The binder covers a surface of a bacterial CHY-type domain-containing protein where helices and loops meet. The helices present leucine, histidine and tyrosine side chains, and the loops around them add a mixture of charged, polar and nonpolar groups.

Target sequence: MRIYGSTTDDATRCVHYATALDIVAIKFRCCGRYYPCYQCHAEGETHPAVRWPAAEWSERAILCGECRTELTITAYRQTTSCPACGAAFNERCGLHAHLYFEVPEPAPEPTPEPATAPPEGIRE

The binder is a nanobody (VHH), with this starting sequence: QLQLVESGGGLVQAGGSLRLSCTASGSVQIMGWFRQGPGKEREFVAVIVVANGFTYYVDSVKGRFTISRDNAKNTLYLQMNSLKSEDTAVYYCAAESREEPYEDYWGKGTRVTVSS

Residues are numbered sequentially along each chain, not by an antibody scheme. All structures and binding effects described here are computed, and none is measured.

## Design 1: Glu96Val

Binder Glu96 forms a salt bridge with target Arg92, hydrogen bonds to target Tyr17 and His96, and rests against Tyr17. Glu96Val is predicted to impair binding severely, and the starting design is kept. The variant cannot be placed on the target with confidence, so its contacts are unknown. Valine has neither charge nor side-chain hydrogen bonding, and probably leaves these polar groups without a partner.

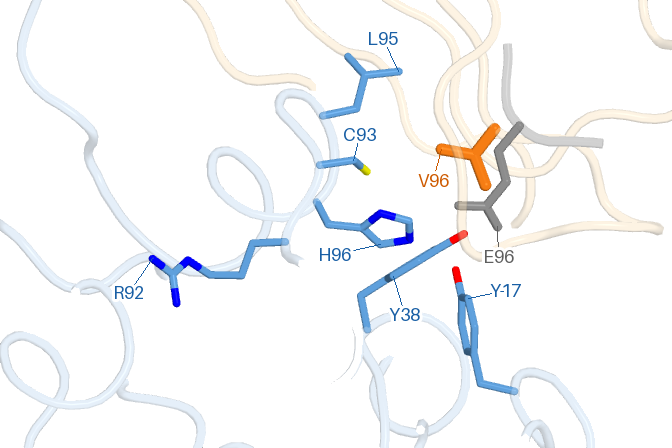
Glu96Val, with the old side chain in gray, the new one in orange, and target residues including Tyr17, Arg92 and His96 in blue. Only one of the repeated predictions is pictured each time, with dashes for its possible hydrogen bonds; the description keeps to bonds found in a majority of the models.

## Design 2: Ile30Leu

Ile30Leu moves the branch point of a binder side chain that nestles against target Tyr38, Leu95, His96 and Leu99. The swap is predicted to be tolerated, without advantage, so isoleucine stays. Leucine reaches the same residues, although binder Val49 loses touch with Leu99. This largely nonpolar patch seems to accept either shape.

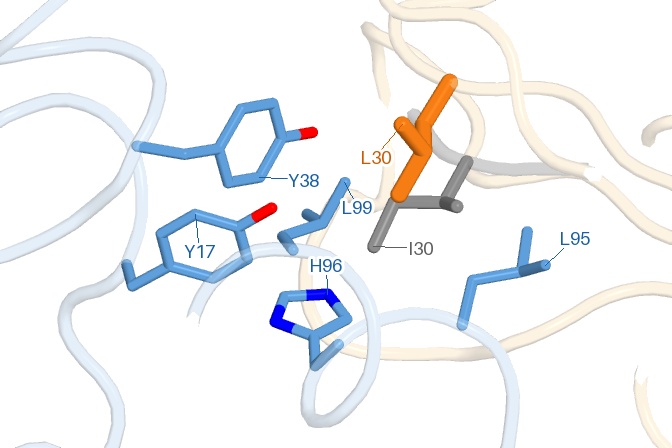
Ile30Leu beside target Tyr38, Leu95, His96 and Leu99.

## Design 3: Tyr56Arg

Binder Tyr56 lies against target Arg51 and Leu99. With Tyr56Arg the modelled interface deteriorates, and the swap is dropped. The new arginine still touches Arg51 but no longer Leu99, while binder Gln29 gains a hydrogen bond to target Tyr17. Repulsion between the neighboring positive charges is the likeliest cost.

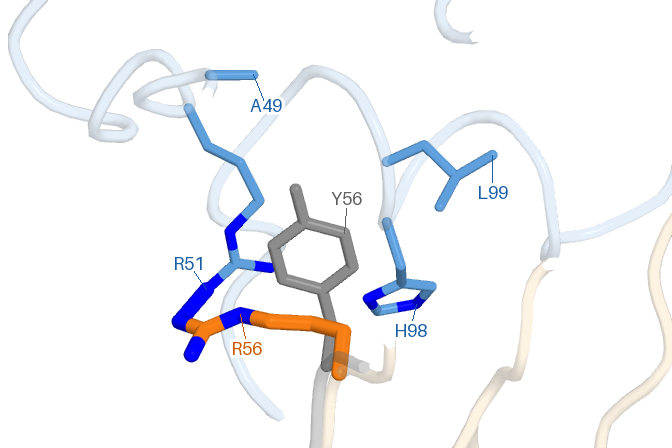
Tyr56Arg near target Arg51 and Leu99.

## Design 4: Ala95Phe

Ala95Phe puts a large ring at a binder position that only grazes target Leu95. The design ranks worse, so alanine remains. Phenylalanine is just as marginal at the interface, and binder Gln29 picks up a hydrogen bond to target Tyr17. These contacts do not explain the loss, though the ring may be hard to accommodate within the nanobody itself.

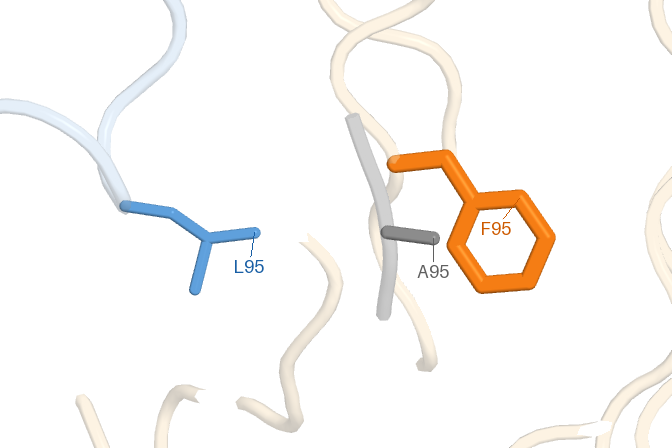
Ala95Phe and target Leu95.

## Design 5: Ile30Arg

Ile30Arg introduces a long, charged side chain where the binder's isoleucine meets target Tyr38, Leu95, His96 and Leu99. It is predicted to be highly damaging and is discarded. No reliable binding arrangement emerges. A plausible reason is that arginine would have to shed its water among mostly nonpolar neighbors, with little to compensate its charge.

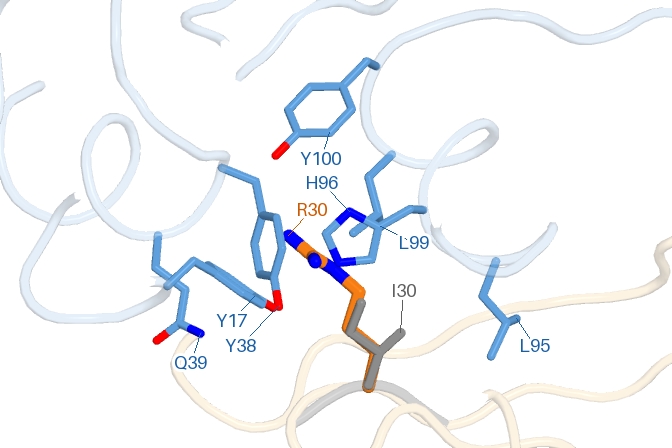
Ile30Arg laid onto the earlier design's pose, near target Tyr38, Leu95, His96 and Leu99.

## Design 6: Glu96Ser

Glu96Ser substitutes a small hydroxyl group for the binder carboxylate that engages target Tyr17, Arg92 and His96. The variant is predicted to bind more weakly, and glutamate is retained. Serine only skims target Leu95 and His96. Among other adjustments, binder Tyr102 gains a hydrogen bond to target Asp22, and binder Asp104 loses its bond to the backbone of target Cys93. Polarity alone appears insufficient without glutamate's reach and charge.

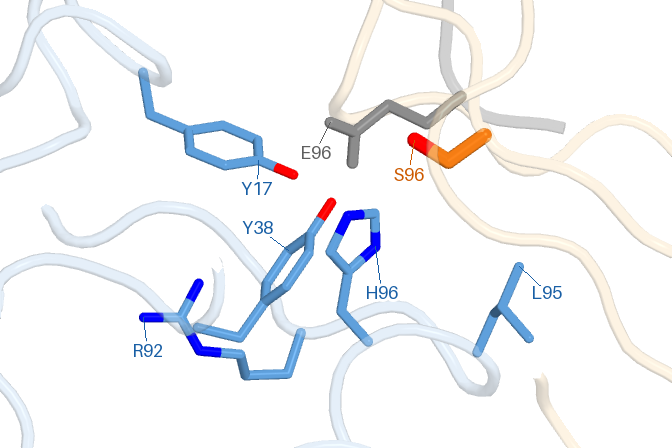
Glu96Ser facing target Tyr17, Arg92 and His96.

## Design 7: Gln29Asn

Binder Gln29 leans on target Tyr17, and Gln29Asn shortens it by one methylene while keeping the amide. This swap is predicted to improve binding and gives the best design so far. Asparagine makes only faint contact with target Tyr17, Tyr38 and Gln39. Elsewhere, binder Lys62 approaches the like charge of target Arg51, and binder Tyr102 leaves target Asn90. Nothing in these contacts clearly accounts for the gain.

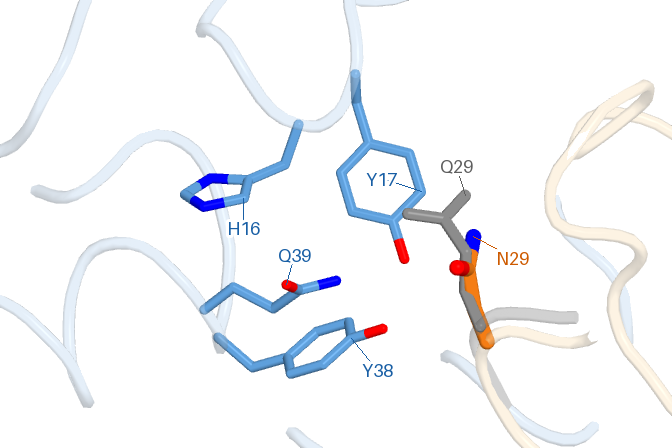
Gln29Asn near target Tyr17, Tyr38 and Gln39.

## Design 8: Asn29Ile

Asn29Ile makes the same binder position, at the fringe of target Tyr17, Tyr38 and Gln39, branched and nonpolar. It ranks worse than the best design so far, which keeps Asn29. Isoleucine is no closer to those residues. Binder Ile30 and Val49 lose contact with target His96 and Leu99, respectively, although binder Tyr102 gains contacts with target Tyr17 and Asp22. Position 29 may act indirectly, by shaping the loop that carries Ile30.

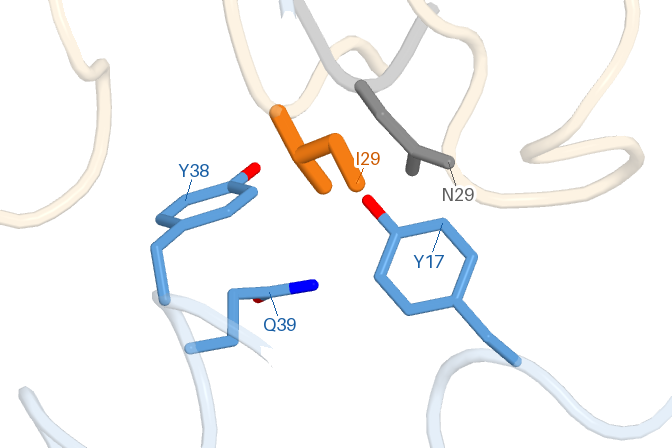
Asn29Ile alongside target Tyr17, Tyr38 and Gln39.

## Design 9: Tyr56Phe

Tyr56Phe removes the hydroxyl from the binder ring that touches target Arg51 and Leu99. Predicted binding is essentially unchanged, and tyrosine stays. Phenylalanine preserves the packing against both residues, which suggests that the hydroxyl contributes little in this design.

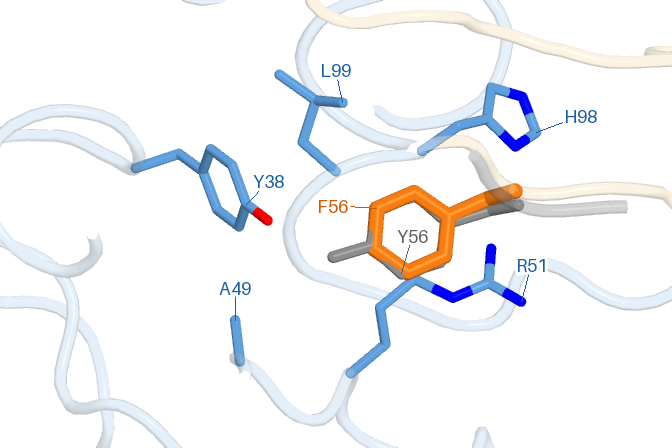
Tyr56Phe next to target Arg51 and Leu99.

## Design 10: Val47Phe

Binder Val47 sits against target Leu95 and Leu99, and Val47Phe enlarges it considerably. The swap is predicted to be damaging and is not carried forward. The binder shifts, with the ring now meeting target His98 and Leu99. Binder Val49 and Tyr56 come away from Leu99, and Ile30 from target His96. The extra bulk probably pries the neighboring side chains off the target.

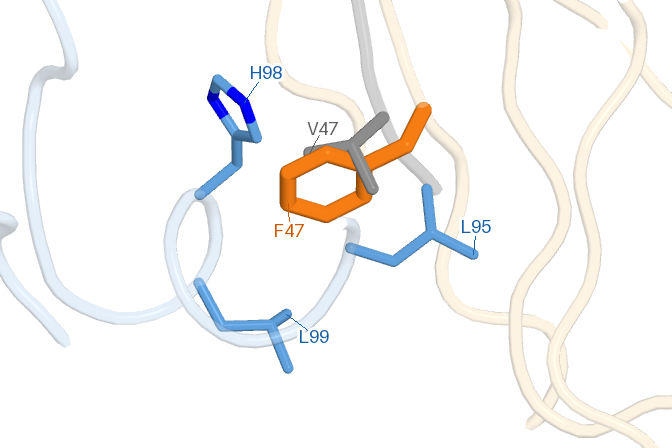
Val47Phe with target Leu95, His98 and Leu99.

## Design 11: Ile30Pro

Ile30Pro places a compact, rigid residue where binder Ile30 contacts target Tyr38, Leu95, His96 and Leu99. The design ranks about level with the best design so far, so Ile30 is kept. Proline retains only Leu95, and some nearby packing on target Tyr17 is lost. However, new hydrogen bonds link binder Asn29 to target Gln39, binder Arg98 to the backbone of target His16, and the backbone of binder Tyr102 to target Arg92. These may offset the lost packing while position 30 stays nonpolar.

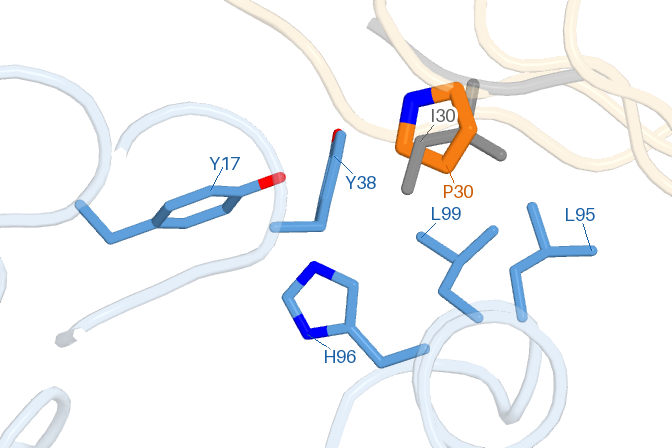
Ile30Pro among target Tyr38, Leu95, His96 and Leu99.

## Design 12: Tyr56Glu

Tyr56Glu puts a negative charge in place of the binder ring lying on target Arg51 and Leu99. The modelled interface is neither better nor worse, and Tyr56 remains. In a shifted pose, glutamate forms a salt bridge with Arg51, while binder Phe54 takes over the contact with Leu99. The ion pair may simply balance the loss of the ring. Since glutamate is tolerated and arginine is not, positive charge appears to be the liability here.

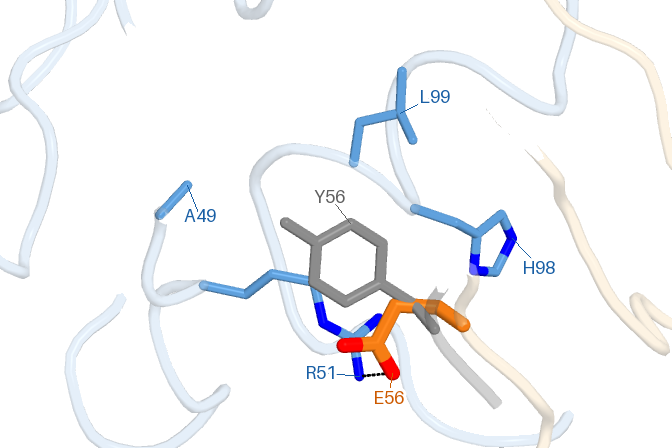
Tyr56Glu beside target Arg51 and Leu99.

## Design 13: Ala51Ile

Binder Ala51 scarcely reaches target Gln39, and Ala51Ile extends it with a larger nonpolar group. The modelled interface improves, and the swap joins Gln29Asn in the best design so far. The binder settles into a different position, with isoleucine against target Glu43. The longer side chain probably fills space that alanine leaves open, since even a charged residue offers methylene groups for packing.

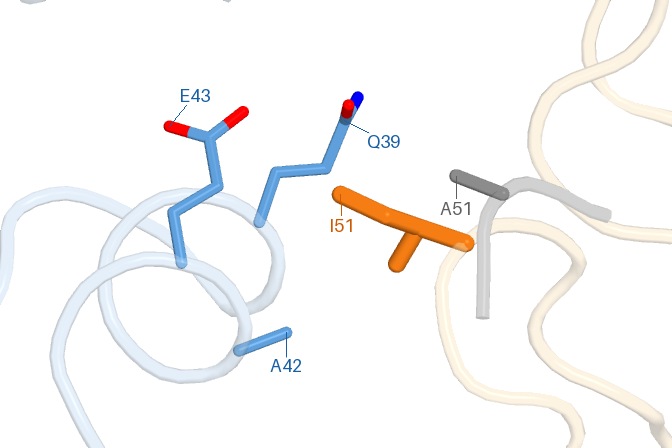
Ala51Ile near target Gln39, Ala42 and Glu43.

## Design 14: Phe54Trp

Binder Phe54 rests on Pro48 in a target loop. Phe54Trp, which enlarges the ring system, is predicted to be tolerated but brings no gain and is set aside. Tryptophan keeps the proline contact and adds a hydrogen bond to the backbone of target Ala49. That bond may be worth little more than the bonds to water it replaces.

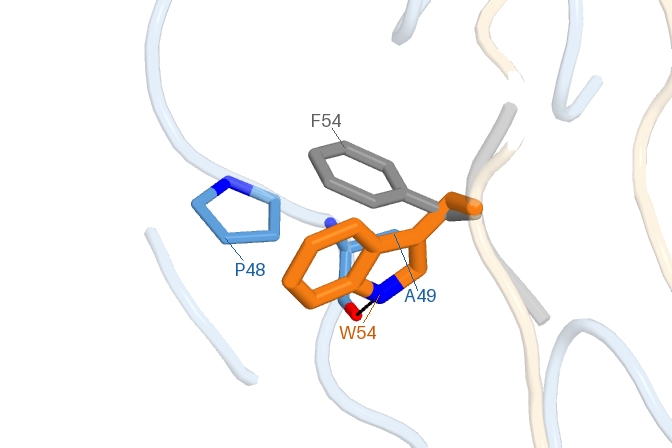
Phe54Trp with target Pro48 and Ala49.

## Design 15: Ile51Arg

Ile51Arg gives a positive charge to the binder residue that touches target Glu43. The variant is predicted to bind more weakly, so Ile51 is retained. This is despite a salt bridge from the new arginine to target Glu43 and a hydrogen bond to target Gln39, formed as the binder moves. Desolvating and immobilizing a flexible arginine may cost more than these interactions return, whereas isoleucine packs at little expense.

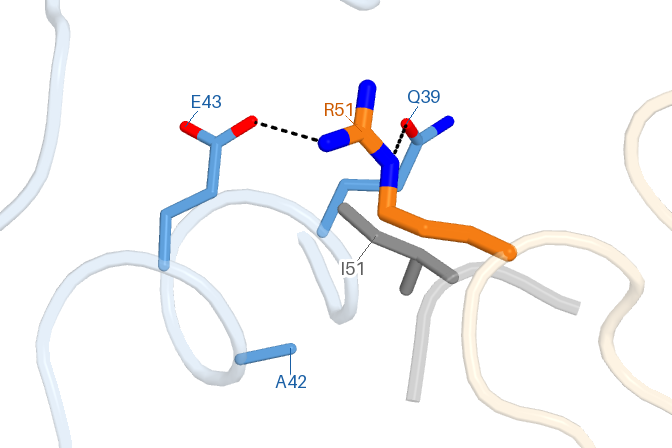
Ile51Arg facing target Gln39, Ala42 and Glu43.

## Design 16: Phe54Leu

Phe54Leu exchanges the binder's aromatic ring on target Pro48 for a smaller aliphatic side chain. The swap is predicted to be advantageous and is added to the best design so far. Leucine contacts target Ala49 as well as Pro48. Its branched shape probably follows this loop more closely than the flat rings of phenylalanine or tryptophan do.

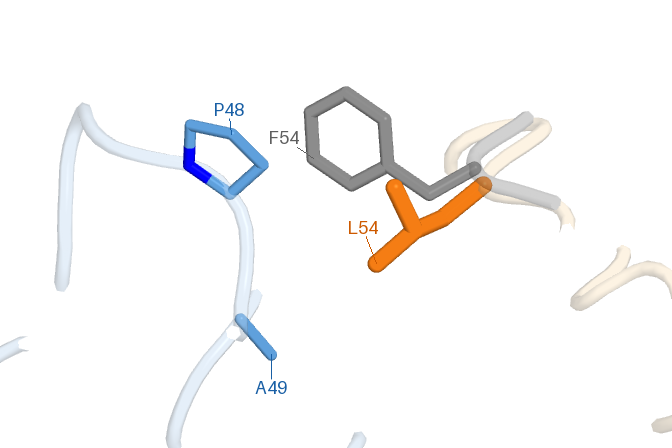
Phe54Leu beside target Pro48 and Ala49.

## Design 17: Val49Phe

Binder Val49 abuts target Tyr38, and Val49Phe offers that tyrosine an aromatic neighbor. The design ranks far worse, and valine stays. The ring meets target Leu99 instead of Tyr38. Binder Ile30 regains target His96, but binder Leu54 loses its hold on target Pro48 and Ala49. The ring seems too large for valine's place, and accommodating it probably disrupts the adjacent packing.

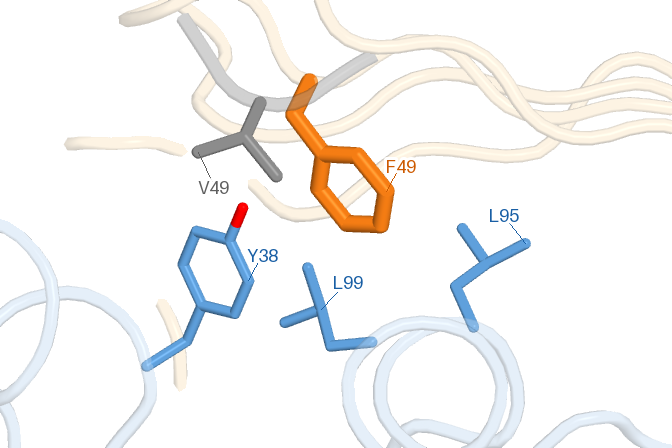
Val49Phe near target Tyr38, Leu95 and Leu99.

## Design 18: Tyr102His

Tyr102His installs a smaller, more polar ring where the binder touches target Thr19. Predicted binding holds steady, and the swap is not adopted. Histidine keeps Thr19 and hydrogen bonds to target Asp22 and Asn90, while binder Val47 gains contact with target Leu95. Competition from water may again leave the added hydrogen bonds with little net value.

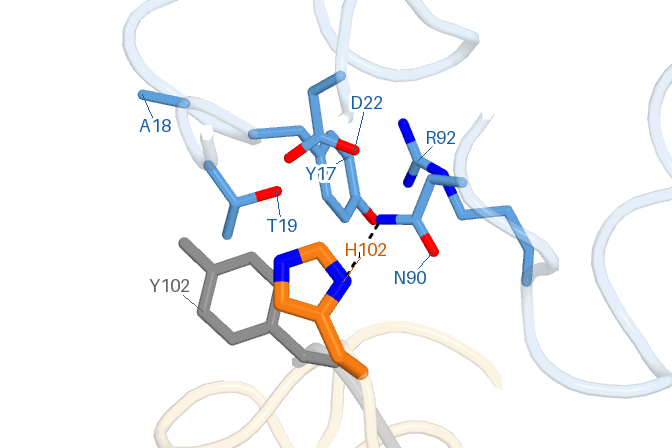
Tyr102His among target Thr19, Asp22 and Asn90.

## Design 19: Asp104Asn

Binder Asp104 now only brushes target Gly94 and Leu95, and Asp104Asn removes its charge with little change in size. The design ranks about the same, so aspartate is kept. Asparagine lies against target Cys93. The charge at this lightly engaged position appears to matter little.

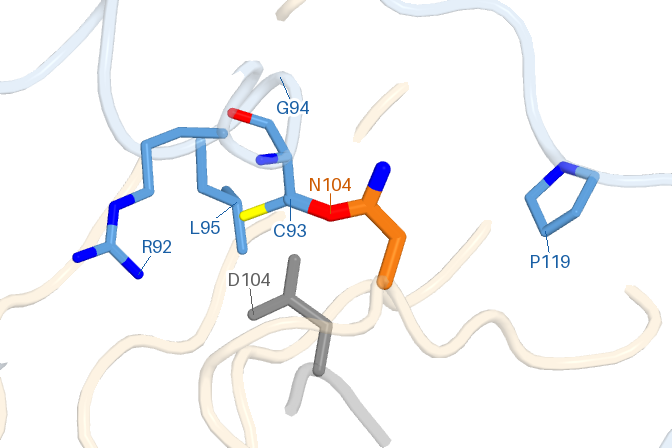
Asp104Asn next to target Cys93, Gly94 and Leu95.

## The resulting interface

The best design overall is Gln29Asn + Ala51Ile + Phe54Leu. It ranks far better than the starting design, and its interface is predicted with confidence.

Its sequence is: QLQLVESGGGLVQAGGSLRLSCTASGSVNIMGWFRQGPGKEREFVAVIVVINGLTYYVDSVKGRFTISRDNAKNTLYLQMNSLKSEDTAVYYCAAESREEPYEDYWGKGTRVTVSS

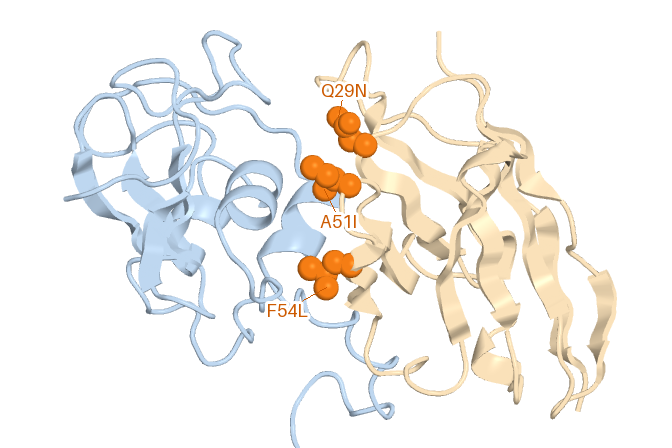
The whole final complex, with the target in pale blue, the binder in pale orange, and the side chains of Gln29Asn + Ala51Ile + Phe54Leu as orange spheres.

The predictions favor a binder that covers target Tyr38, Leu95, His98 and Leu99 with nonpolar side chains, here Ile30, Phe34, Phe44, Val47, Val49 and Ala94. Binder position 30 accepts isoleucine, leucine or proline, while positions 47 and 49 do better with compact valines. Beside this patch, binder Glu96 supplies the length and negative charge to engage target Tyr17, Arg92 and His96, and neither valine nor serine replaces it. Binder Ser60 also hydrogen bonds to target Glu105, though no swap tests its importance.

Around this center, the predictions favor medium-sized aliphatic residues: isoleucine at binder position 51 against target Glu43, and leucine at 54 against target Pro48 and Ala49. Asparagine is preferred at binder position 29, for reasons the contacts leave open, and position 56 can be aromatic or acidic.

The binder changes that the predictions disfavor most are arginine at 30, phenylalanine at 49 and valine at 96. They also argue against phenylalanine at 47 or 95, isoleucine at 29, and arginine at 51 or 56. Added hydrogen bonds or salt bridges at 51, 54, 56 and 102 bring no predicted gain in these designs, so the better prospect is to preserve the Glu96 network and match nonpolar side chains to the space around it.